Researcher: The target is an ANTAR domain-containing protein from Actinomycetes.

Target sequence: MTAAPDNTANGPATAEPLGDVMSRVARQLQEEHGDVEATLQAITSSATRTVPNAEACGISYVIGRSKIESRAWTSDLPRDVDSLQERLKQGPCLDAVWEQEVVRVDDVAGDERWPEFAQEASALGVGSMMCFQLFVDGDQLGAMNLYARMPGAFDDECEDIGQMLAAHAAVALAGAEHEENLRAGMSNRDVIGQAKGILMERHKLTADQAFGVLSRVSQELNRKLVGVARELTDTGAVPGGDRRRD

Starting minibinder sequence: MSKFTKEELMELFDKYVDEALEKFEGPEKRFLERQKEAIHSMEDPPISEILFNLYIVLVMLAEKQ

Folding the sequences together gives this model.
Amino acid sequence: MTAAPDNTANGPATAEPLGDVMSRVARQLQEEHGDVEATLQAITSSATRTVPNAEACGISYVIGRSKIESRAWTSDLPRDVDSLQERLKQGPCLDAVWEQEVVRVDDVAGDERWPEFAQEASALGVGSMMCFQLFVDGDQLGAMNLYARMPGAFDDECEDIGQMLAAHAAVALAGAEHEENLRAGMSNRDVIGQAKGILMERHKLTADQAFGVLSRVSQELNRKLVGVARELTDTGAVPGGDRRRD
Amino acid sequence: MSKFTKEELMELFDKYVDEALEKFEGPEKRFLERQKEAIHSMEDPPISEILFNLYIVLVMLAEKQ
Repeated sequence: MTAAPDNTANGPATAEPLGDVMSRVARQLQEEHGDVEATLQAITSSATRTVPNAEACGISYVIGRSKIESRAWTSDLPRDVDSLQERLKQGPCLDAVWEQEVVRVDDVAGDERWPEFAQEASALGVGSMMCFQLFVDGDQLGAMNLYARMPGAFDDECEDIGQMLAAHAAVALAGAEHEENLRAGMSNRDVIGQAKGILMERHKLTADQAFGVLSRVSQELNRKLVGVARELTDTGAVPGGDRRRD
Repeated sequence: MSKFTKEELMELFDKYVDEALEKFEGPEKRFLERQKEAIHSMEDPPISEILFNLYIVLVMLAEKQ
């Protein structure tokens, strides 16, 4: 036991050993950023302030090299550029960023790689941009995209800073997605447990017998088990079980 | 102990970003300088953004060891 649980020394937080601070920060980050959207917003907001000359940032989830889900944009511009690429079926997110960790477009208006994209993105006010790969997982890609009005806004230092931020952002995003998946799995288990409890009390069944009832209804109706369980917990009625007493 | 307050997070960020600035050179140092400037440019930074940036600094320090 310490001499007292007090806060008299220079703020107890700054006196903690690095490892303990890191553990507590990681836990708190998980609690604050367990929502994937909150994590994405922290990434894009930080990027516009950390990467020199960045005026806007957005994250793109690209599916099948054709569909773009625009996320966490700091202004309308990243969203509009994503929509443009999707409509034209042309642009750095659909092509180059799948094979390159960074794609830099120093002069959008003059870029010959994507001529229709270059024309329309320039008309939206994009002078230069950078795309940083966050992940590639099968047919899905995540990218962090930065924009500036002026051509040549991003030099090698901007690229280095952006790459370092993207690497850390990728780890943070993977952590937030893992947490969201765990919570979804836990939530489904809770709903099934509640449904089992209702059946156990109502029909004087064991837990295994109650699960068997839910499983049988699921099979007979060709519905997912969790869906049957959720309907029972939400309505108090077993799906299809009380039809003659409607 | 549970969560850090926003004030505690800012104190930790300032302490560890300054520690990291003494240990890193080149591109890493410039990145840390930009992080510090970015956080302090905000009038009322959100807890989520302080946590994100602090965690990056802590990871960089841990990897340096």

All structures here are computed rather than measured, as is every verdict on whether an edit strengthens, weakens or maintains binding.

What does leucine in place of Glu11 do in the binder's first helix?

Modeller: It is predicted to be tolerated, and the starting design remains the template, the best design so far. Glu11 only grazes the target's Thr14, and leucine finds no lasting partner, so the added hydrophobic surface has little to work with.

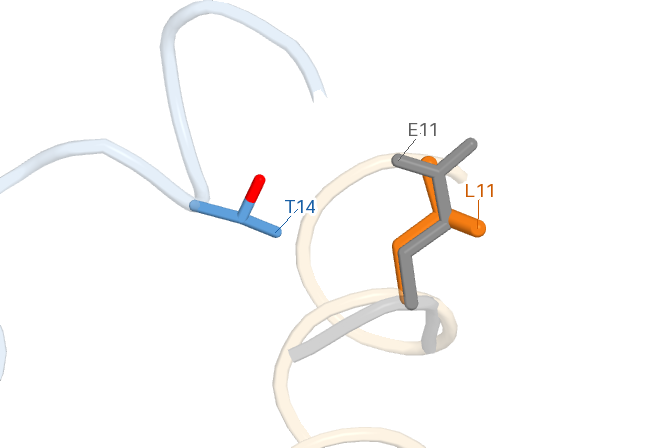
Leucine in place of Glu11 near target Thr14, with the old side chain gray, the new one orange and target residues blue. In every panel, a dashed line is a polar contact in that particular model; the discussion ignores those that don't recur across predictions.

Researcher: And glutamate in place of Lys3, in the binder's opening loop?

Modeller: That is a predicted gain, and this candidate becomes the template. Lys3 rests against the target's Gln28 and forms a salt bridge with its Glu32. Glutamate keeps the Gln28 contact, gives up the bridge and sits near the like charge of target Glu31. That looks unfavorable, so the contacts do not explain the gain.

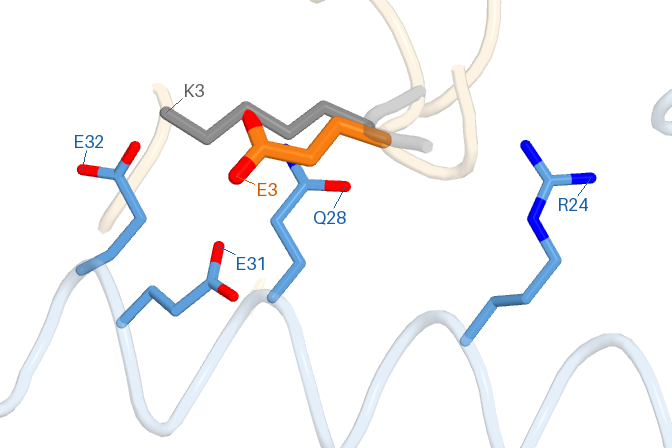
Glutamate in place of Lys3, with target Arg24, Gln28, Glu31 and Glu32.

Researcher: Next door, what about aspartate in place of Ser2?

Modeller: The candidate scores level with the template and is not kept. Both residues make a backbone hydrogen bond to the target's Arg24, a bond that asks little of the binder's side chain.

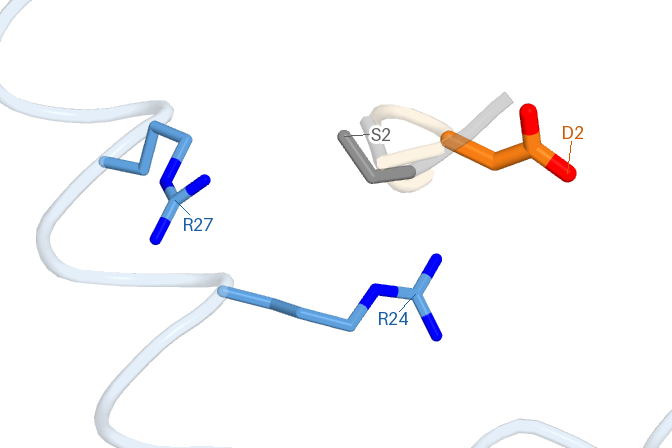
Aspartate in place of Ser2, with target Arg24 and Arg27.

Researcher: How does the binder fare with methionine in place of Gln35, glutamine in place of Met42 and leucine in place of Asn53?

Modeller: Together they are predicted to be advantageous, and all three enter the template. Position 35, in the second helix, skims the target's Thr50 before and after. Position 42, in the following loop, stays against target Arg49. In the third helix, Leu53 trades a hydrogen bond to target Ser46 for close packing against it. Meanwhile, the binder's Ile47 loses touch with target Glu32, and its Glu49 stops packing against target Ser45. Leucine may suit a partly buried spot better than asparagine, but no single edit can take the credit.

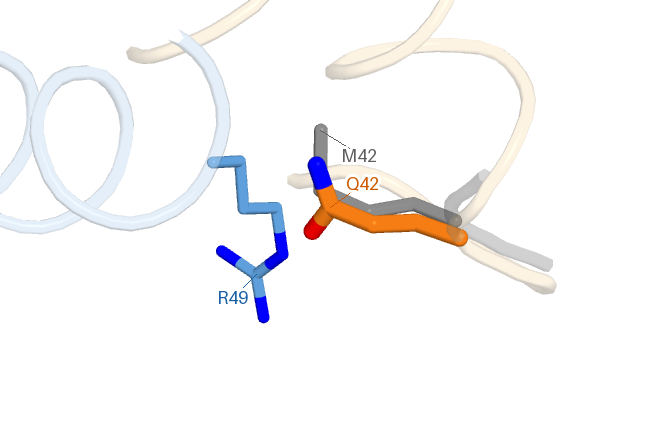
Glutamine in place of Met42, beside target Arg49.

Researcher: On this template, what comes of aspartate in place of Ser2?

Modeller: Again there is no appreciable predicted change, so serine stays. The backbone bond to the target's Arg24 persists, and aspartate gains no salt bridge despite that arginine's positive charge.

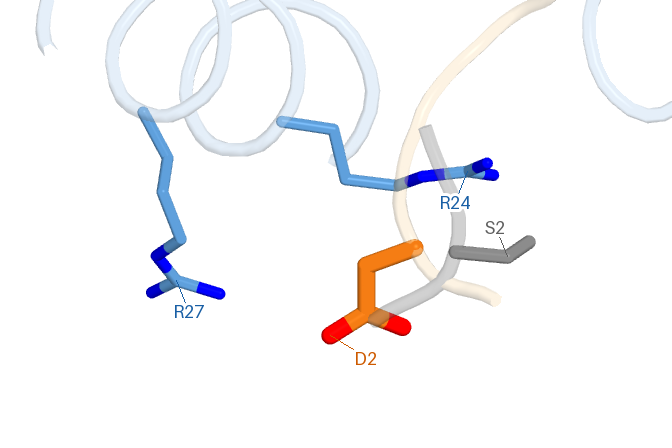
Aspartate in place of Ser2 on the updated template, with target Arg24 and Arg27.

Researcher: What about serine in place of Glu3?

Modeller: It scores about the same, and the template keeps Glu3. Serine still meets the target's Gln28 and removes the like-charge pairing with its Glu31, while the binder's Ser48 picks up target His33. This suggests that the negative charge is neither needed nor very costly.

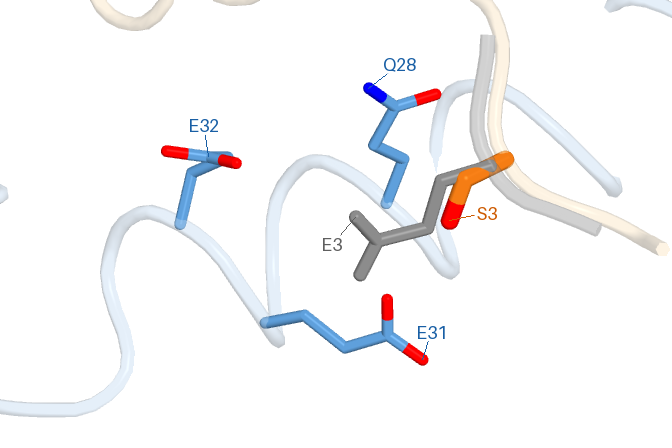
Serine in place of Glu3, with target Gln28, Glu31 and Glu32.

Researcher: Suppose the binder has alanine in place of Leu12, serine in place of Phe31 and isoleucine in place of Ser41.

Modeller: That brings a large predicted loss, and the template stands. Leu12, in the first helix, lies against the target's Val21, whereas alanine merely brushes its Ala13. Phe31, in the second helix, covers a mostly hydrophobic target patch of Thr50, Ile161, Met164 and Leu165, where serine hardly reaches Ile161 and Met164. Position 41 has no stable contact either way. The binder's Met35 gains target Met164, but its Phe52 loses target Leu165 and its Arg34 loses a hydrogen bond to the backbone of target Arg49. Shrinking two hydrophobic side chains is the likely cause, though their shares cannot be separated.

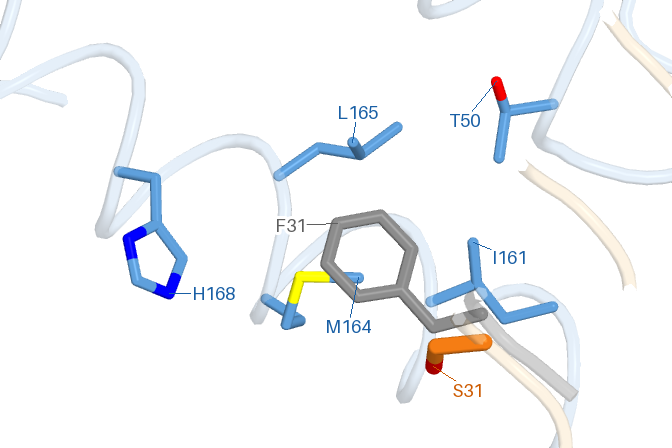
Serine in place of Phe31, with target Thr50, Ile161, Met164, Leu165 and His168.

Researcher: And serine in place of Arg34, valine in place of Phe52 and asparagine in place of Leu53?

Modeller: This candidate scores below the template and is set aside. Phe52, in the third helix, fills a pocket formed by the target's Ala42, Ile43, Ser46, Leu165, Ala169 and Ala172, of which valine reaches only Ala42. Arg34, in the second helix, hydrogen-bonds to the target backbone at Arg49 and Thr50, and serine retains only the Thr50 bond. Asn53 restores the hydrogen bond to target Ser46, and the binder's Arg30 switches its salt bridge from target Glu157 to Asp160. The underfilled pocket is a plausible cause, but any of the edits could contribute.

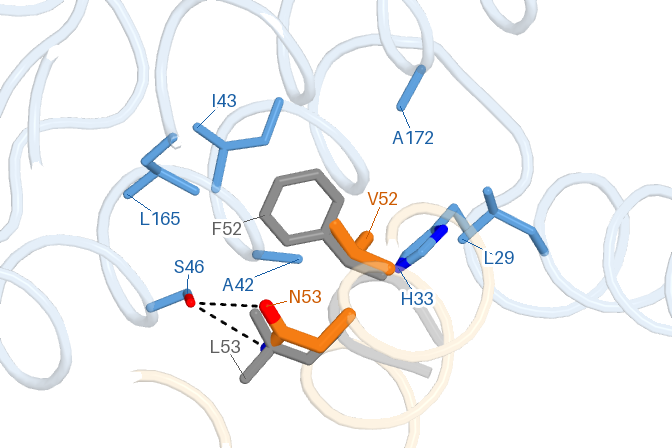
Valine in place of Phe52 and asparagine in place of Leu53, with target residues including Ala42, Ile43, Ser46, Leu165 and Ala172.

Researcher: What happens with methionine in place of Phe31, on its own?

Modeller: It is predicted to be damaging, so phenylalanine stays. Methionine still lies against the target's Ile161, Met164 and Leu165 but lets go of Thr50. Hydrophobicity alone seems insufficient: a flat, rigid ring probably spans this patch better than a flexible chain.

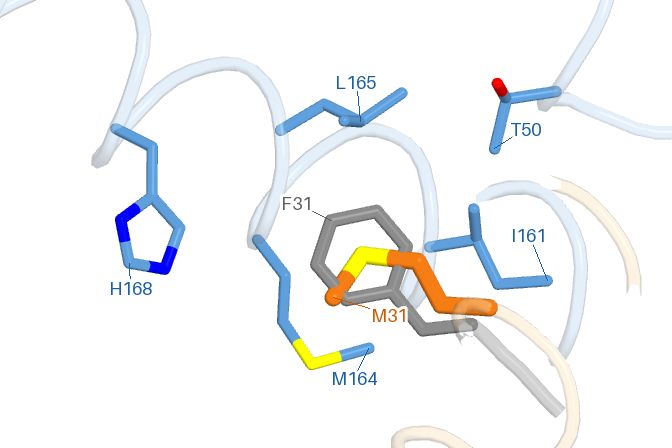
Methionine in place of Phe31, with target Thr50, Ile161, Met164, Leu165 and His168.

Researcher: How about tyrosine in place of Met1, arginine in place of Ile47 and threonine in place of Met60?

Modeller: The set gives a predicted loss and is not carried forward. At the binder's tip, tyrosine drops Met1's faint contact with target Arg27. In the third helix, position 60 only skims target His168 either way, while Arg47 forms a salt bridge with target Glu32 where isoleucine has no steady partner. The contacts leave the loss unexplained, but a new salt bridge evidently does not guarantee a better candidate.

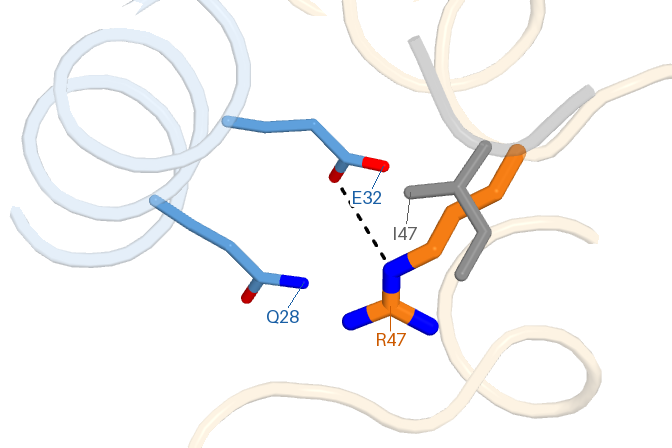
Arginine in place of Ile47, with target Gln28 and Glu32.

Researcher: Now take methionine in place of Phe4, isoleucine in place of Ala38 and methionine in place of Leu54.

Modeller: The result scores far below the template, which is unchanged. Locally, little is lost. Met4 keeps the opening loop's contacts with the target's Arg24, Val25 and Gln28, Met54 stays on target Val25, and Ile38 adds target Thr50 to alanine's contact with Arg49. Elsewhere, the binder's Ser2 and Glu49 lose their hydrogen bonds to target Arg24 and Ser45, and its Arg34 leaves target Pro52. The bulkier residue at 38 might push the second helix out of position, but the edits are not isolated.

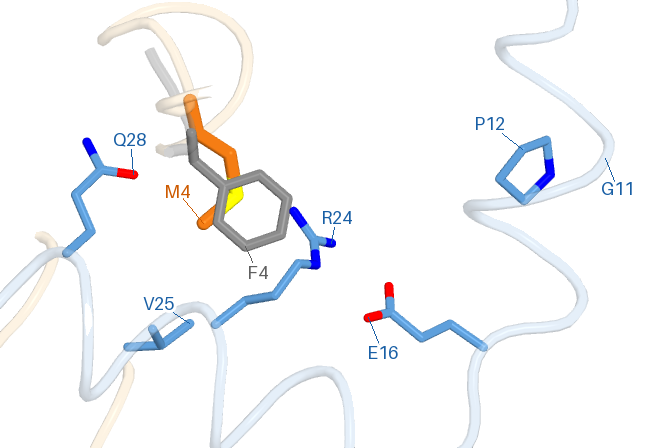
Methionine in place of Phe4, with target residues including Arg24, Val25 and Gln28.

Researcher: What does alanine in place of Glu3 do?

Modeller: Predicted binding holds steady, and Glu3 is retained. Even alanine reaches the target's Gln28. With serine and alanine both matching glutamate, the earlier gain may owe more to removing lysine than to adding an acid.

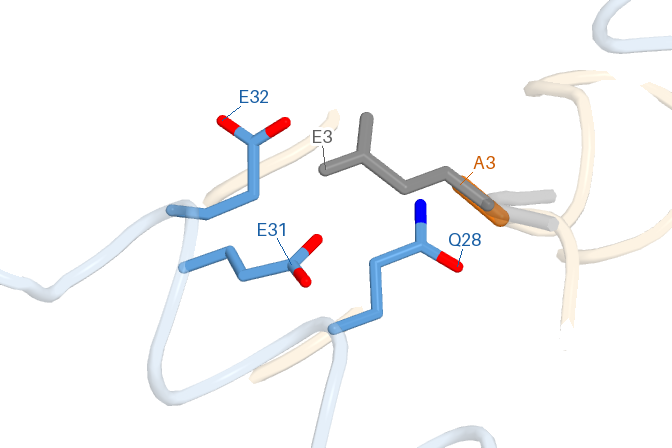
Alanine in place of Glu3, with target Gln28, Glu31 and Glu32.

Researcher: And lysine in place of Glu3, with asparagine in place of Arg34 and asparagine in place of Tyr55?

Modeller: The combination is predicted to be tolerated, without displacing the template. Lys3 recovers its salt bridge to the target's Glu32. Asn34 keeps the hydrogen bond to the backbone of target Thr50 but loses Arg49, Pro52 and Ile161. In the third helix, Asn55 touches target Leu29, where tyrosine lies over Val25 and Ala26. New contacts from the binder's Pro27, Glu28 and Arg30 to target Asp160, Met164 and Ile161 may compensate. Opposing effects could be hidden here, but Arg34 and Tyr55 appear replaceable in this setting, and lysine at 3 is not always a clear liability.

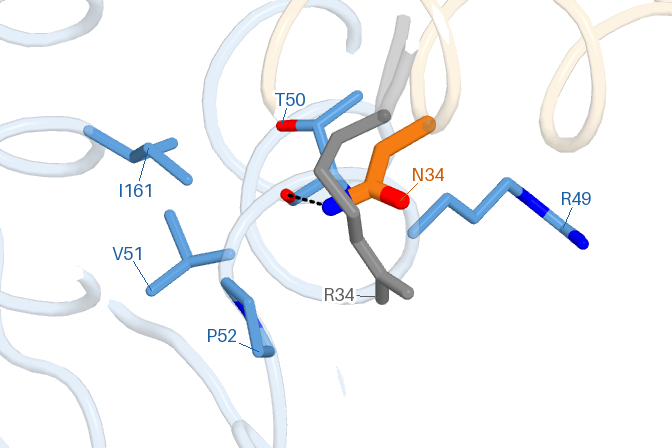
Asparagine in place of Arg34, with target Arg49, Thr50, Val51, Pro52 and Ile161.

Researcher: What about isoleucine in place of Phe4?

Modeller: It scores on a par with the template and is not adopted. Isoleucine preserves the packing against the target's Arg24 and Val25 and the backbone bond to its Gln28. Neighbors adjust: the binder's Ser2 loses its bond to target Arg24 as its Glu8 gains a salt bridge there. An aromatic ring seems optional at this position.

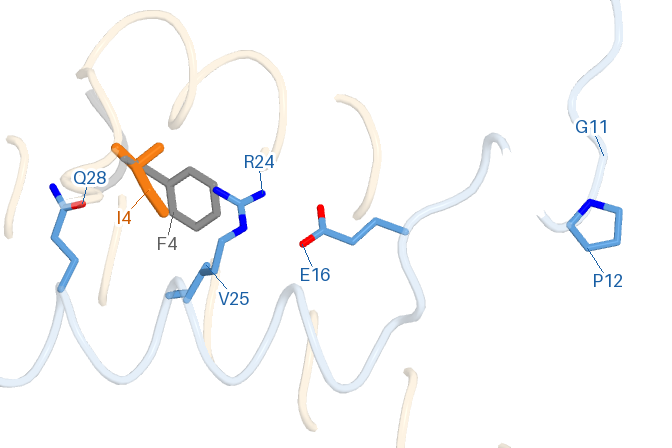
Isoleucine in place of Phe4, with target residues including Arg24, Val25 and Gln28.

Researcher: And glycine in place of Phe52?

Modeller: That is predicted to be severely damaging, so Phe52 stays. Glycine vacates the pocket between the target's Ala42, Ile43, Leu165 and their neighbors, leaving only a glancing contact with target Leu29. The binder's Phe31, Arg34 and Glu49 also lose interactions with target Thr50, Arg49 and Ser45, respectively. The ring probably anchors the surrounding interface, and glycine may also loosen the helix.

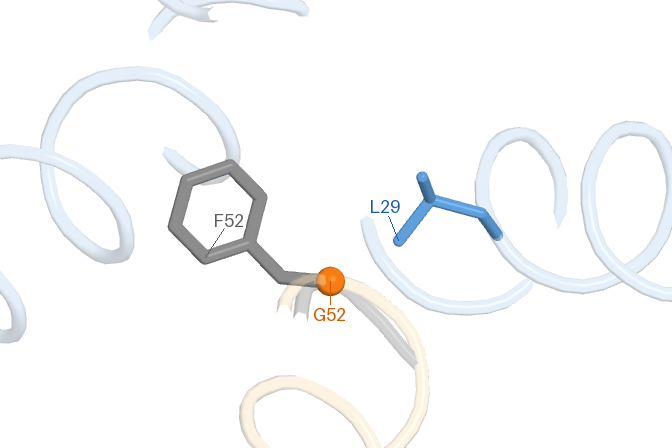
Glycine in place of Phe52 near target Leu29, with the old binder laid onto the new pose.

Researcher: How does tryptophan in place of Phe31 fare?

Modeller: It gives a large predicted loss, and the template keeps phenylalanine. Tryptophan touches the same target residues, Thr50, Ile161, Met164 and Leu165, and even adds a hydrogen bond to Thr50. However, the binder's Arg34 loses its bond to the backbone of target Arg49, and its Glu49 comes off target Ser46. The larger ring may wedge nearby surfaces apart. Since methionine also falls short, this patch appears selective for both size and shape.

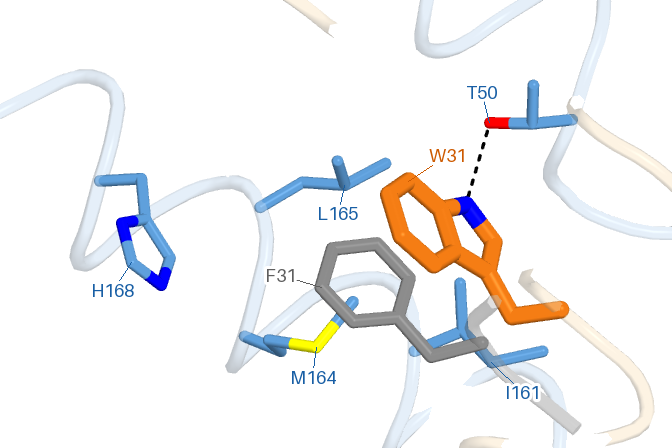
Tryptophan in place of Phe31, with target Thr50, Ile161, Met164, Leu165 and His168.

Researcher: Which design comes out best overall?

Modeller: The template with glutamate in place of Lys3, methionine in place of Gln35, glutamine in place of Met42 and leucine in place of Asn53. It scores far above the start, and its interface is predicted with confidence.

Final sequence: MSEFTKEELMELFDKYVDEALEKFEGPEKRFLERMKEAIHSQEDPPISEILFLLYIVLVMLAEKQ

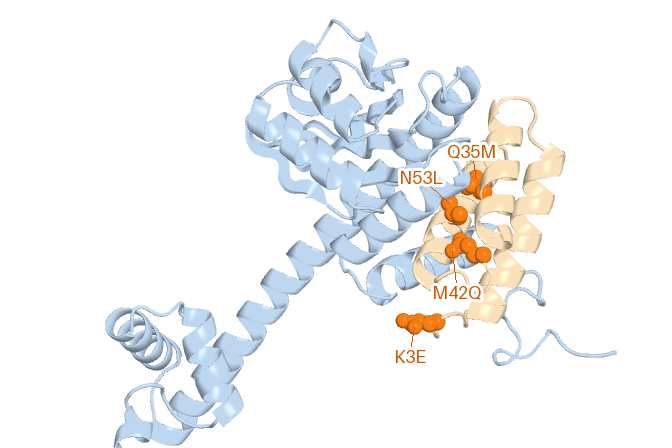
The final complex, with the target pale blue, the binder pale orange and side chains that differ from the start as orange spheres.

Researcher: What does this target want from a binder?

Modeller: The predictions favor two phenylalanines: Phe52 in the target pocket around Ile43, Leu165 and Ala169, and Phe31 across the target's Thr50, Ile161, Met164 and Leu165. They disfavor shrinking either, or enlarging Phe31 to tryptophan.

In the modelled complex, the binder's Leu12, Leu54, Tyr55 and Leu58 add hydrophobic cover along the target helix bearing Val21 and Val25, though none is tested alone. Position 4 accepts phenylalanine or isoleucine. Polar support comes from the binder's Arg30 and Glu49, which pair with target Glu157 and Arg49, and from Arg34, which bonds to the target backbone.

Met35, Gln42 and Leu53 are favored as a set, and glutamate, serine or alanine serves equally at position 3. Positions 2 and 11 are indifferent to the edits tried. Above all, the predictions favor a close fit at the two phenylalanines, while an added salt bridge or hydrogen bond is no assurance of a gain.